# Designing a minibinder against hydroxyacylglutathione hydrolase

The target is hydroxyacylglutathione hydrolase from Candidatus Riesia pediculischaeffi, possibly a single domain of it: MPGHTSGHLLYYEKPYLFCGDTLFSGGCGKIFEGTTQQMFRSILLIKSFPQNTLICCAHEYTVKNLKFAKLLLPNDNHIKRYLDHSQKRVSKFLPTVPSTLEVEKKINIFLRCGDENIRRSLKKVGIEWRGIDSLKTGEHETFSILRKMRDRF

The starting design is an 88-residue minibinder: MEELLRFFPARPDPNNPSSFFAYIFRMADRRFPRDKPSKEDLAEIFWSFFQLLSRYPSKFTEKERREIYKMLINAMRKFGFNFKVIRI

The predicted pose of the binder on its target:
Amino acid sequence: MPGHTSGHLLYYEKPYLFCGDTLFSGGCGKIFEGTTQQMFRSILLIKSFPQNTLICCAHEYTVKNLKFAKLLLPNDNHIKRYLDHSQKRVSKFLPTVPSTLEVEKKINIFLRCGDENIRRSLKKVGIEWRGIDSLKTGEHETFSILRKMRDRF
Amino acid sequence: MEELLRFFPARPDPNNPSSFFAYIFRMADRRFPRDKPSKEDLAEIFWSFFQLLSRYPSKFTEKERREIYKMLINAMRKFGFNFKVIRI
Repeated sequence: MPGHTSGHLLYYEKPYLFCGDTLFSGGCGKIFEGTTQQMFRSILLIKSFPQNTLICCAHEYTVKNLKFAKLLLPNDNHIKRYLDHSQKRVSKFLPTVPSTLEVEKKINIFLRCGDENIRRSLKKVGIEWRGIDSLKTGEHETFSILRKMRDRF
Repeated sequence: MEELLRFFPARPDPNNPSSFFAYIFRMADRRFPRDKPSKEDLAEIFWSFFQLLSRYPSKFTEKERREIYKMLINAMRKFGFNFKVIRI
């Protein structure tokens, strides 16, 4: 499939959401041709689905995504437990996807851009590199920073 | 996943969605040989085709991928899936 472009389609029949490269377990897709605003709006749309929605994504990047999330939130118990769970499943040759949206809301930092702990972590490791001390970031700005940091991981 | 590639049409015919029915049922029979596939089993097979198209982009042109997506959606609707299609 080509990169993540404007006009991507979601296919939904309860409880299945076929979301391609938009959302993964623990992460989201790279932005090749669209904007961070478009991807963030798509992520918010997915976040609005019922909690029992199965995230039928195109790739399994779960462990790498959660290792990135753990670097940002080393003391987050949901991320710690789910990373351990996911590593055990991989060691038994079991899939980590699909996940439920309920689980993703707890462990996927791209769905948690309003979380104060994420904004505090970003202040410590990223935002201060230009001498900017303010945490007056909106959720979209937080999303953009997280996406850029994940691209470099 | 290579088994799916052998059954997936290289040159899809958008006017013959029945060719995808044959592929989908053949894949269901190979994965679940004892029983007719449930709707849940068919959803897994459907997802496998989306993963296949995503993971092997060089197997098909962009035009072929669009046609394959159309045929796959039409076939799954005939299996009783009533997807909402949401543009993002």

The site centers on the target's strand residues L9 to E13, Y16 and F18, with the nearby loop around C57 and A58. The binder lays helices 3 and 4 against this surface and pairs its own strand with the target's through backbone hydrogen bonds.

All structures and outcomes here come from prediction, not measurement, and real binding may differ. Each candidate is built on and compared with the working design, the best one so far.

## 1. W47→Y

Binder W47, in helix 3, rests against target F18, C56, C57, V97 and P98 and hydrogen-bonds to the C57 backbone. What does a smaller aromatic ring do here?

Predicted binding is stronger, and the change is carried forward. Tyrosine keeps the hydrogen bond and every contact but F18. The binder shifts, and its Q51 gains a hydrogen bond to the target's C57 backbone. The slimmer ring may let the helix settle better while still supplying a donor.

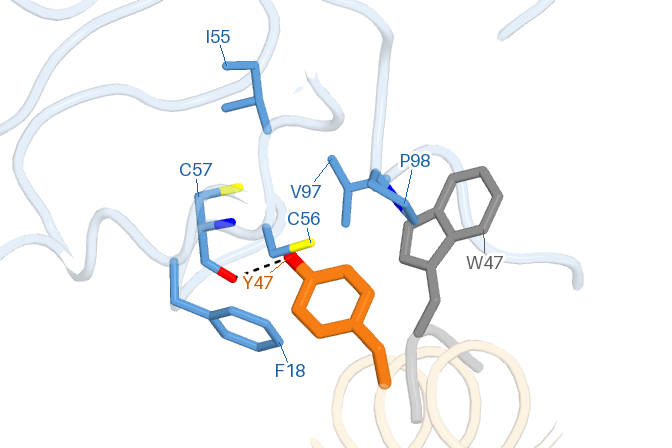
W47→Y near target F18, C56, C57, V97 and P98, with the old binder laid onto the new pose, the old side chain gray, the new one orange and target residues blue. Here and below, any dashes link polar atoms that lie close in one sampled model; the text goes by what most predictions agree on, which may be fewer bonds.

## 2. L52→F + R55→P

In binder helix 3, L52 touches target P95, while R55 forms a salt bridge with target E60 and a hydrogen bond to the L94 backbone. How does the pair of replacements fare?

This candidate ranks far lower. F52 finds no lasting partner, P55 only grazes target H59, and the binder moves. Proline cannot replace arginine's polar bonds and may distort the helix, though either change could be responsible.

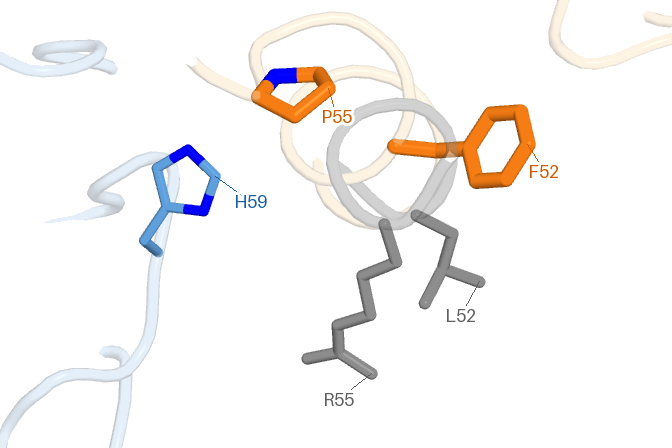
L52→F + R55→P near target H59, with the old binder laid onto the new pose.

## 3. F50→H + R66→D

Binder F50, in helix 3, touches target A58, while R66 in helix 4 has no stable partner on the target. What follows from a polar ring and a reversed charge?

Predicted affinity increases, and both changes join the working design. In a shifted pose, H50 lies against target F18 and G20 and hydrogen-bonds to the G20 backbone, which phenylalanine cannot do. D66 meets target T5, and binder K39 gains a bond to the target's K14 backbone. Histidine's new bond is a plausible cause, but the credit cannot be divided.

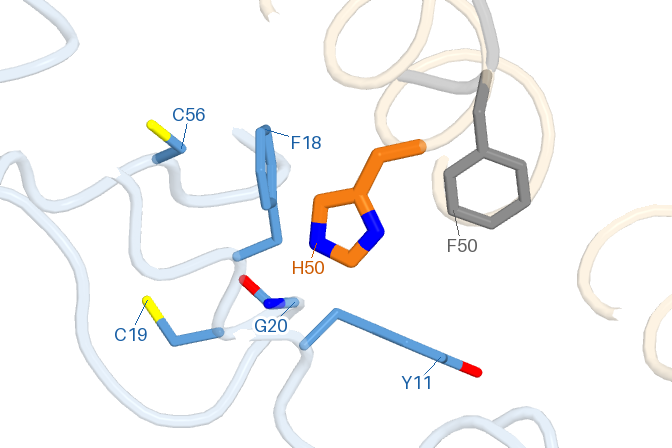
F50→H near target Y11, F18 and G20, with the old binder laid onto the new pose.

## 4. R55→I

Binder R55 now touches target H59 and hydrogen-bonds to the A58 backbone. Can a hydrophobic side chain take over?

The change is predicted to impair binding. Isoleucine makes no lasting contact with the target, so arginine's reach and hydrogen-bond donors probably matter here.

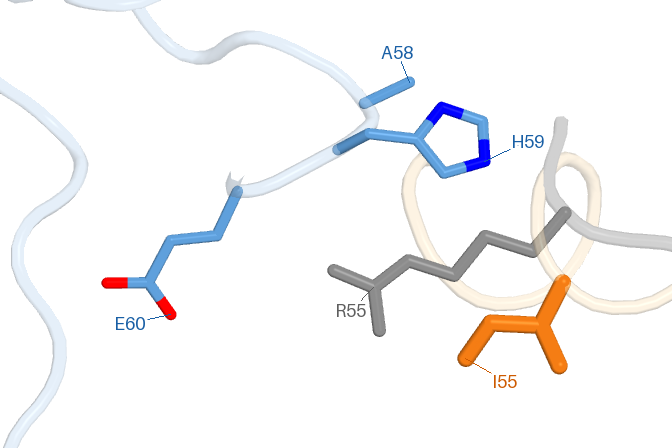
R55→I beside target A58, H59 and E60.

## 5. A43→D

Binder A43, in helix 3, sits against target Y16. What happens when its methyl group becomes an acidic side chain?

Predicted binding is much weaker. D43 hardly reaches Y16, the pose moves, and binder K39 loses its bonds to target E13 and K14. A carboxylate is probably costly to bury against an aromatic ring.

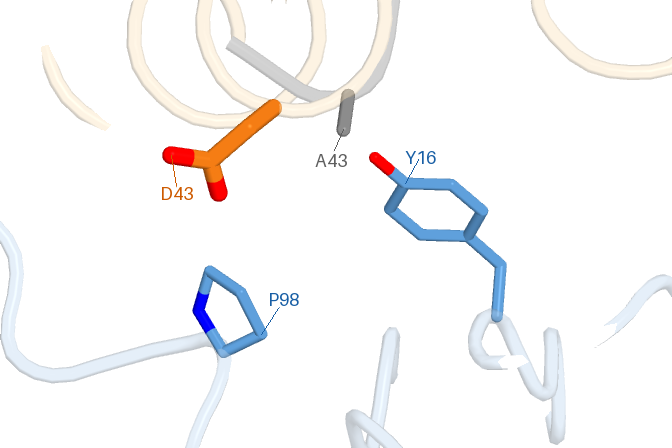
A43→D near target Y16 and P98, with the old binder laid onto the new pose.

## 6. F83→I

Binder F83, in the loop before the strand, contacts target Y11, E13 and F18. How does a branched aliphatic side chain compare?

It is predicted to be beneficial and enters the working design. I83 keeps Y11 and F18 but leaves E13, while binder H50 gains contact with target Y11, and binder E62 with target H4. A more compact hydrophobe may fit better against the two rings.

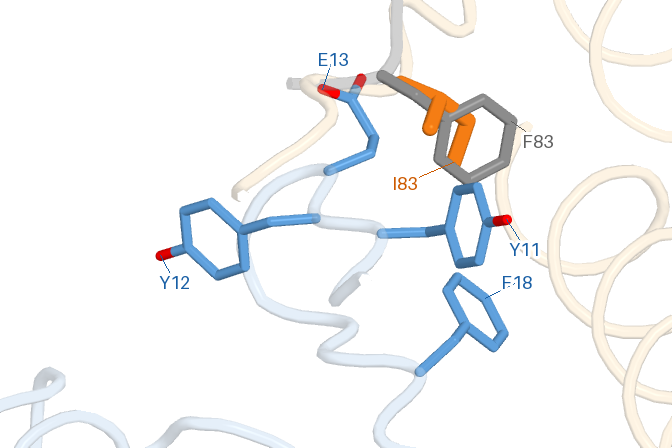
F83→I beside target Y11, E13 and F18.

## 7. H50→Y

Binder H50 touches target Y11, F18 and G20 and bonds to the G20 backbone. Does another hydrogen-bonding ring behave the same way?

Predicted affinity decreases sharply. Tyrosine keeps the G20 bond but trades Y11 for target A58, and binder K39 loses contacts with target E13, K14 and Y16. The hydrogen bond alone is not enough, and the longer side chain may disturb how helix 3 sits.

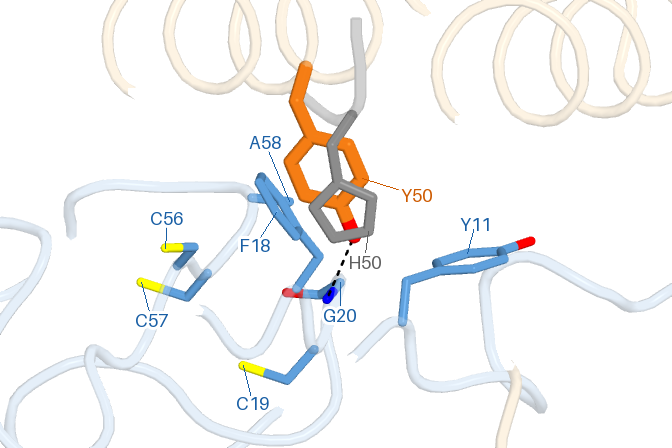
H50→Y among target Y11, F18, G20 and A58.

## 8. I88→Q

The binder's last residue, I88, touches target H8, L10 and S42 and shares a backbone hydrogen bond with H8. What does a polar side chain do?

The change is predicted to be neutral, so isoleucine stays. Glutamine preserves these contacts and adds hydrogen bonds to target T22 and S42. Those bonds may only repay the cost of taking the amide out of water.

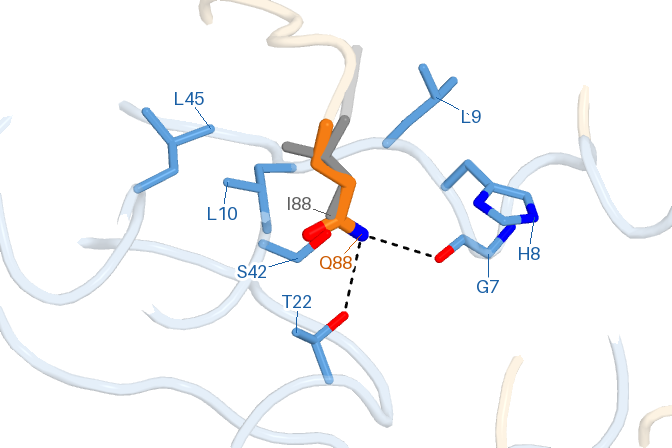
I88→Q near target H8, L10, T22 and S42.

## 9. F81→H + V85→I

Binder loop residue F81 lies against target E13 and Y16, and strand residue V85 against target L9 and Y11. What comes of making one more polar and the other larger?

The pair is predicted to impair binding severely. H81 loses Y16 and only brushes E13. I85 keeps valine's partners, but binder H50 loses target Y11. Either lost hydrophobic cover at 81 or crowding at 85 could explain the result.

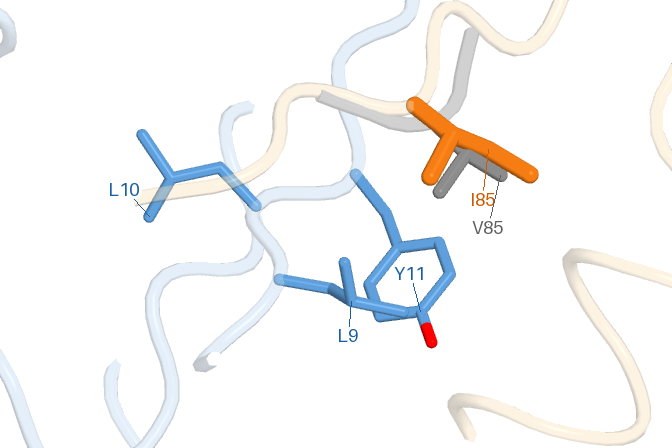
V85→I beside target L9, L10 and Y11.

## 10. R87→L + I88→V

Binder strand residue R87 rests on target L9, and I88 on target H8, L10 and S42. How do two shorter side chains fare?

Predicted binding is far weaker. L87 still touches L9, while V88 keeps the backbone bond but swaps side-chain contact with H8 for target L45. Binder I83 also loses target F18. These modest differences do not show which change is costly.

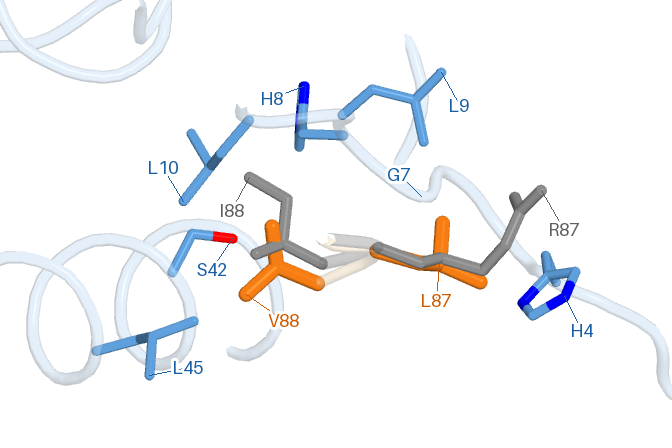
R87→L + I88→V near target H8, L9, L10, S42 and L45.

## 11. E62→A

Binder E62, in helix 4, hydrogen-bonds to target H4 and the T5 backbone. What are those bonds worth?

The candidate ranks about level with the working design, which stands. Alanine makes no lasting target contact, suggesting that glutamate's bonds do little more than replace bonds to water.

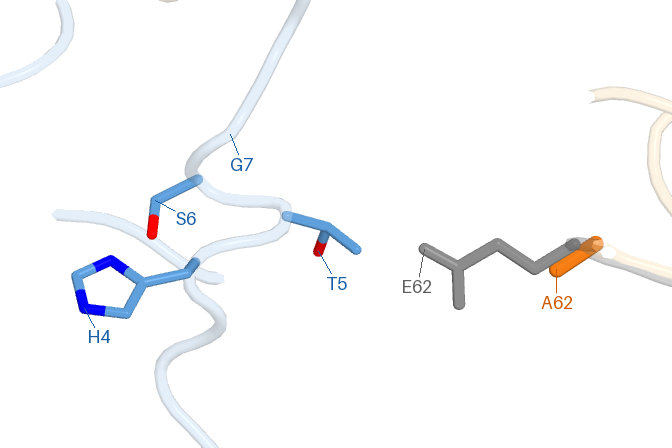
E62→A near target H4, T5 and S6.

## 12. R87→P

Binder R87 contacts target L9 at the end of the paired strand. What does proline's rigid ring do there?

Predicted affinity is essentially unchanged, and arginine stays. P87 only skims target H8 and L9, while binder I88 picks up L9. The strand pairing survives, perhaps because it uses the backbones of binder residues 84, 86 and 88 and does not need the NH that proline lacks.

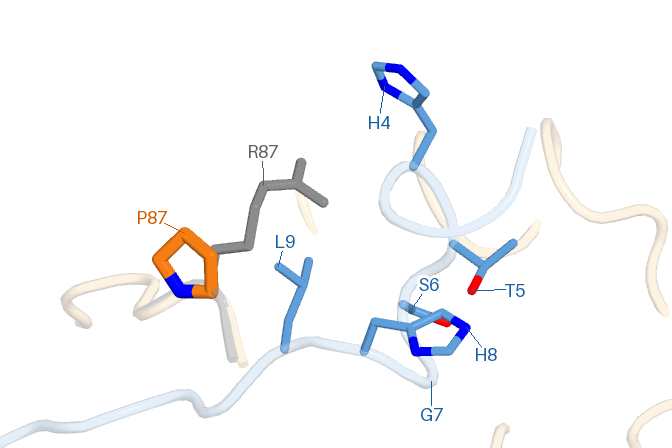
R87→P beside target H8 and L9.

## 13. I88→L

Binder I88 sits against target H8, L10 and S42. Does the position of its branch matter?

The swap is predicted to be neutral and is not kept. Leucine has the same partners and the same backbone bond to H8. As with glutamine, this suggests some freedom in side-chain shape.

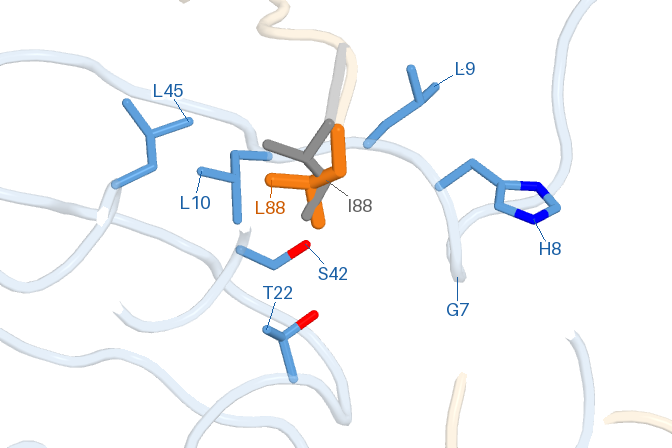
I88→L near target H8, L10 and S42.

## 14. E62→N

Binder E62 reaches target H4 and T5. How does a shorter, uncharged polar residue compare?

Predicted binding stays about the same, and glutamate remains. Like alanine, asparagine has no stable target partner, so this contact again appears dispensable.

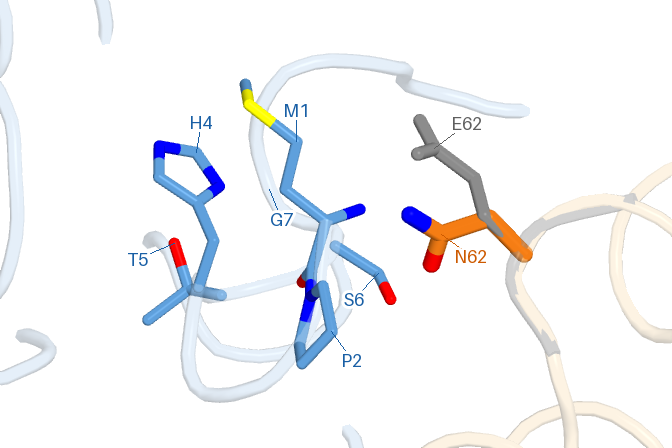
E62→N near target H4, T5 and S6.

## 15. K39→P

Binder K39, in helix 3, forms a salt bridge with target E13, bonds to the K14 backbone and touches Y16. What is the effect of proline here?

It is predicted to be strongly deleterious. P39 contacts Y16 and makes a backbone hydrogen bond to it, but both of lysine's bonds are gone. The pose shifts: binder F46 leaves target Y11, and binder Y47 leaves target F18 and C56. Lysine probably holds the helix in register, although proline's backbone constraints may also contribute.

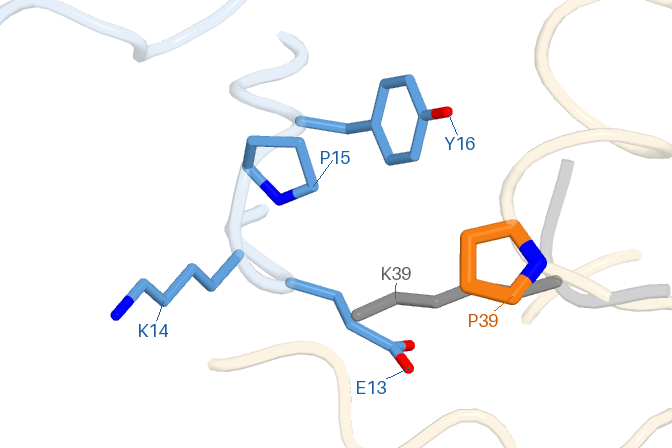
K39→P beside target E13, K14 and Y16.

## 16. R87→L

Binder R87 lies against target L9. What does leucine do when binder I88 is left alone?

The candidate ranks much lower, so arginine stays. L87 still touches L9, but binder Q51 loses target A58, and binder I83 again loses target F18. This change could by itself account for candidate 10, leaving the effect of I88→V unknown. Lost charge is not a sufficient explanation, since proline is tolerated, and the local contacts offer no clear reason.

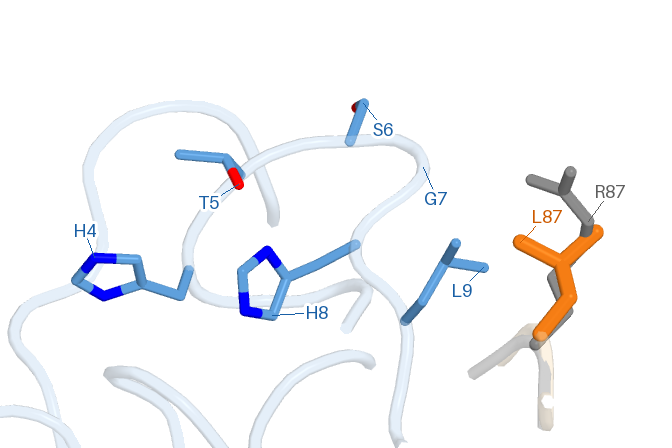
R87→L beside target H8 and L9.

## What this target wants from a binder

The best design is candidate 6, which carries W47→Y + F50→H + R66→D + F83→I and ranks far above the start: MEELLRFFPARPDPNNPSSFFAYIFRMADRRFPRDKPSKEDLAEIFYSFHQLLSRYPSKFTEKERDEIYKMLINAMRKFGFNIKVIRI

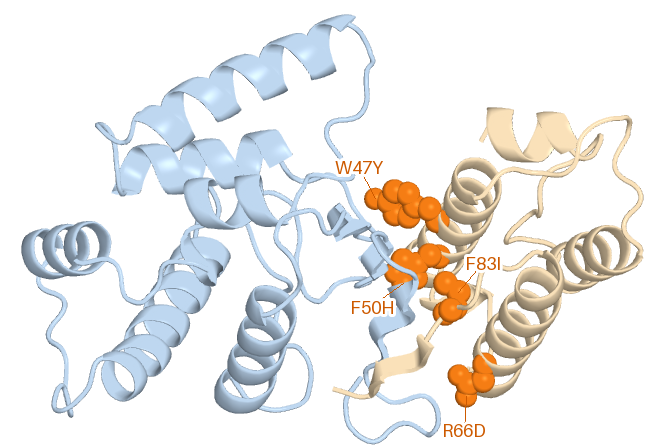
The whole final complex, with the target pale blue, the binder pale orange and side chains that differ from the start as orange spheres.

The predictions favor close-fitting cover over the target's Y11 and F18, supplied by binder F46, Y47, H50 and I83, with Y69 and I73 also on Y11. Larger is not necessarily better: tyrosine outranks tryptophan at 47, histidine outranks tyrosine at 50, and isoleucine outranks phenylalanine at 83. The rings at 47 and 50 also bond to the target's backbone at C57 and G20. Binder D66 arrives together with H50, and its own value is untested.

Around this core, the predictions favor long basic side chains at binder positions 39 and 55, reaching target E13 and the A58 backbone, and a small nonpolar residue at 43 against target Y16. Binder residues 84, 86 and 88 pair with the target's backbone at Y12, L10 and H8. Position 62 tolerates alanine or asparagine, 87 tolerates proline, and 88 tolerates glutamine or leucine.

The changes predicted to weaken binding, and so best avoided, are proline at 39, aspartate at 43, tyrosine at 50, isoleucine at 55 and leucine at 87, along with the pairs L52→F + R55→P and F81→H + V85→I.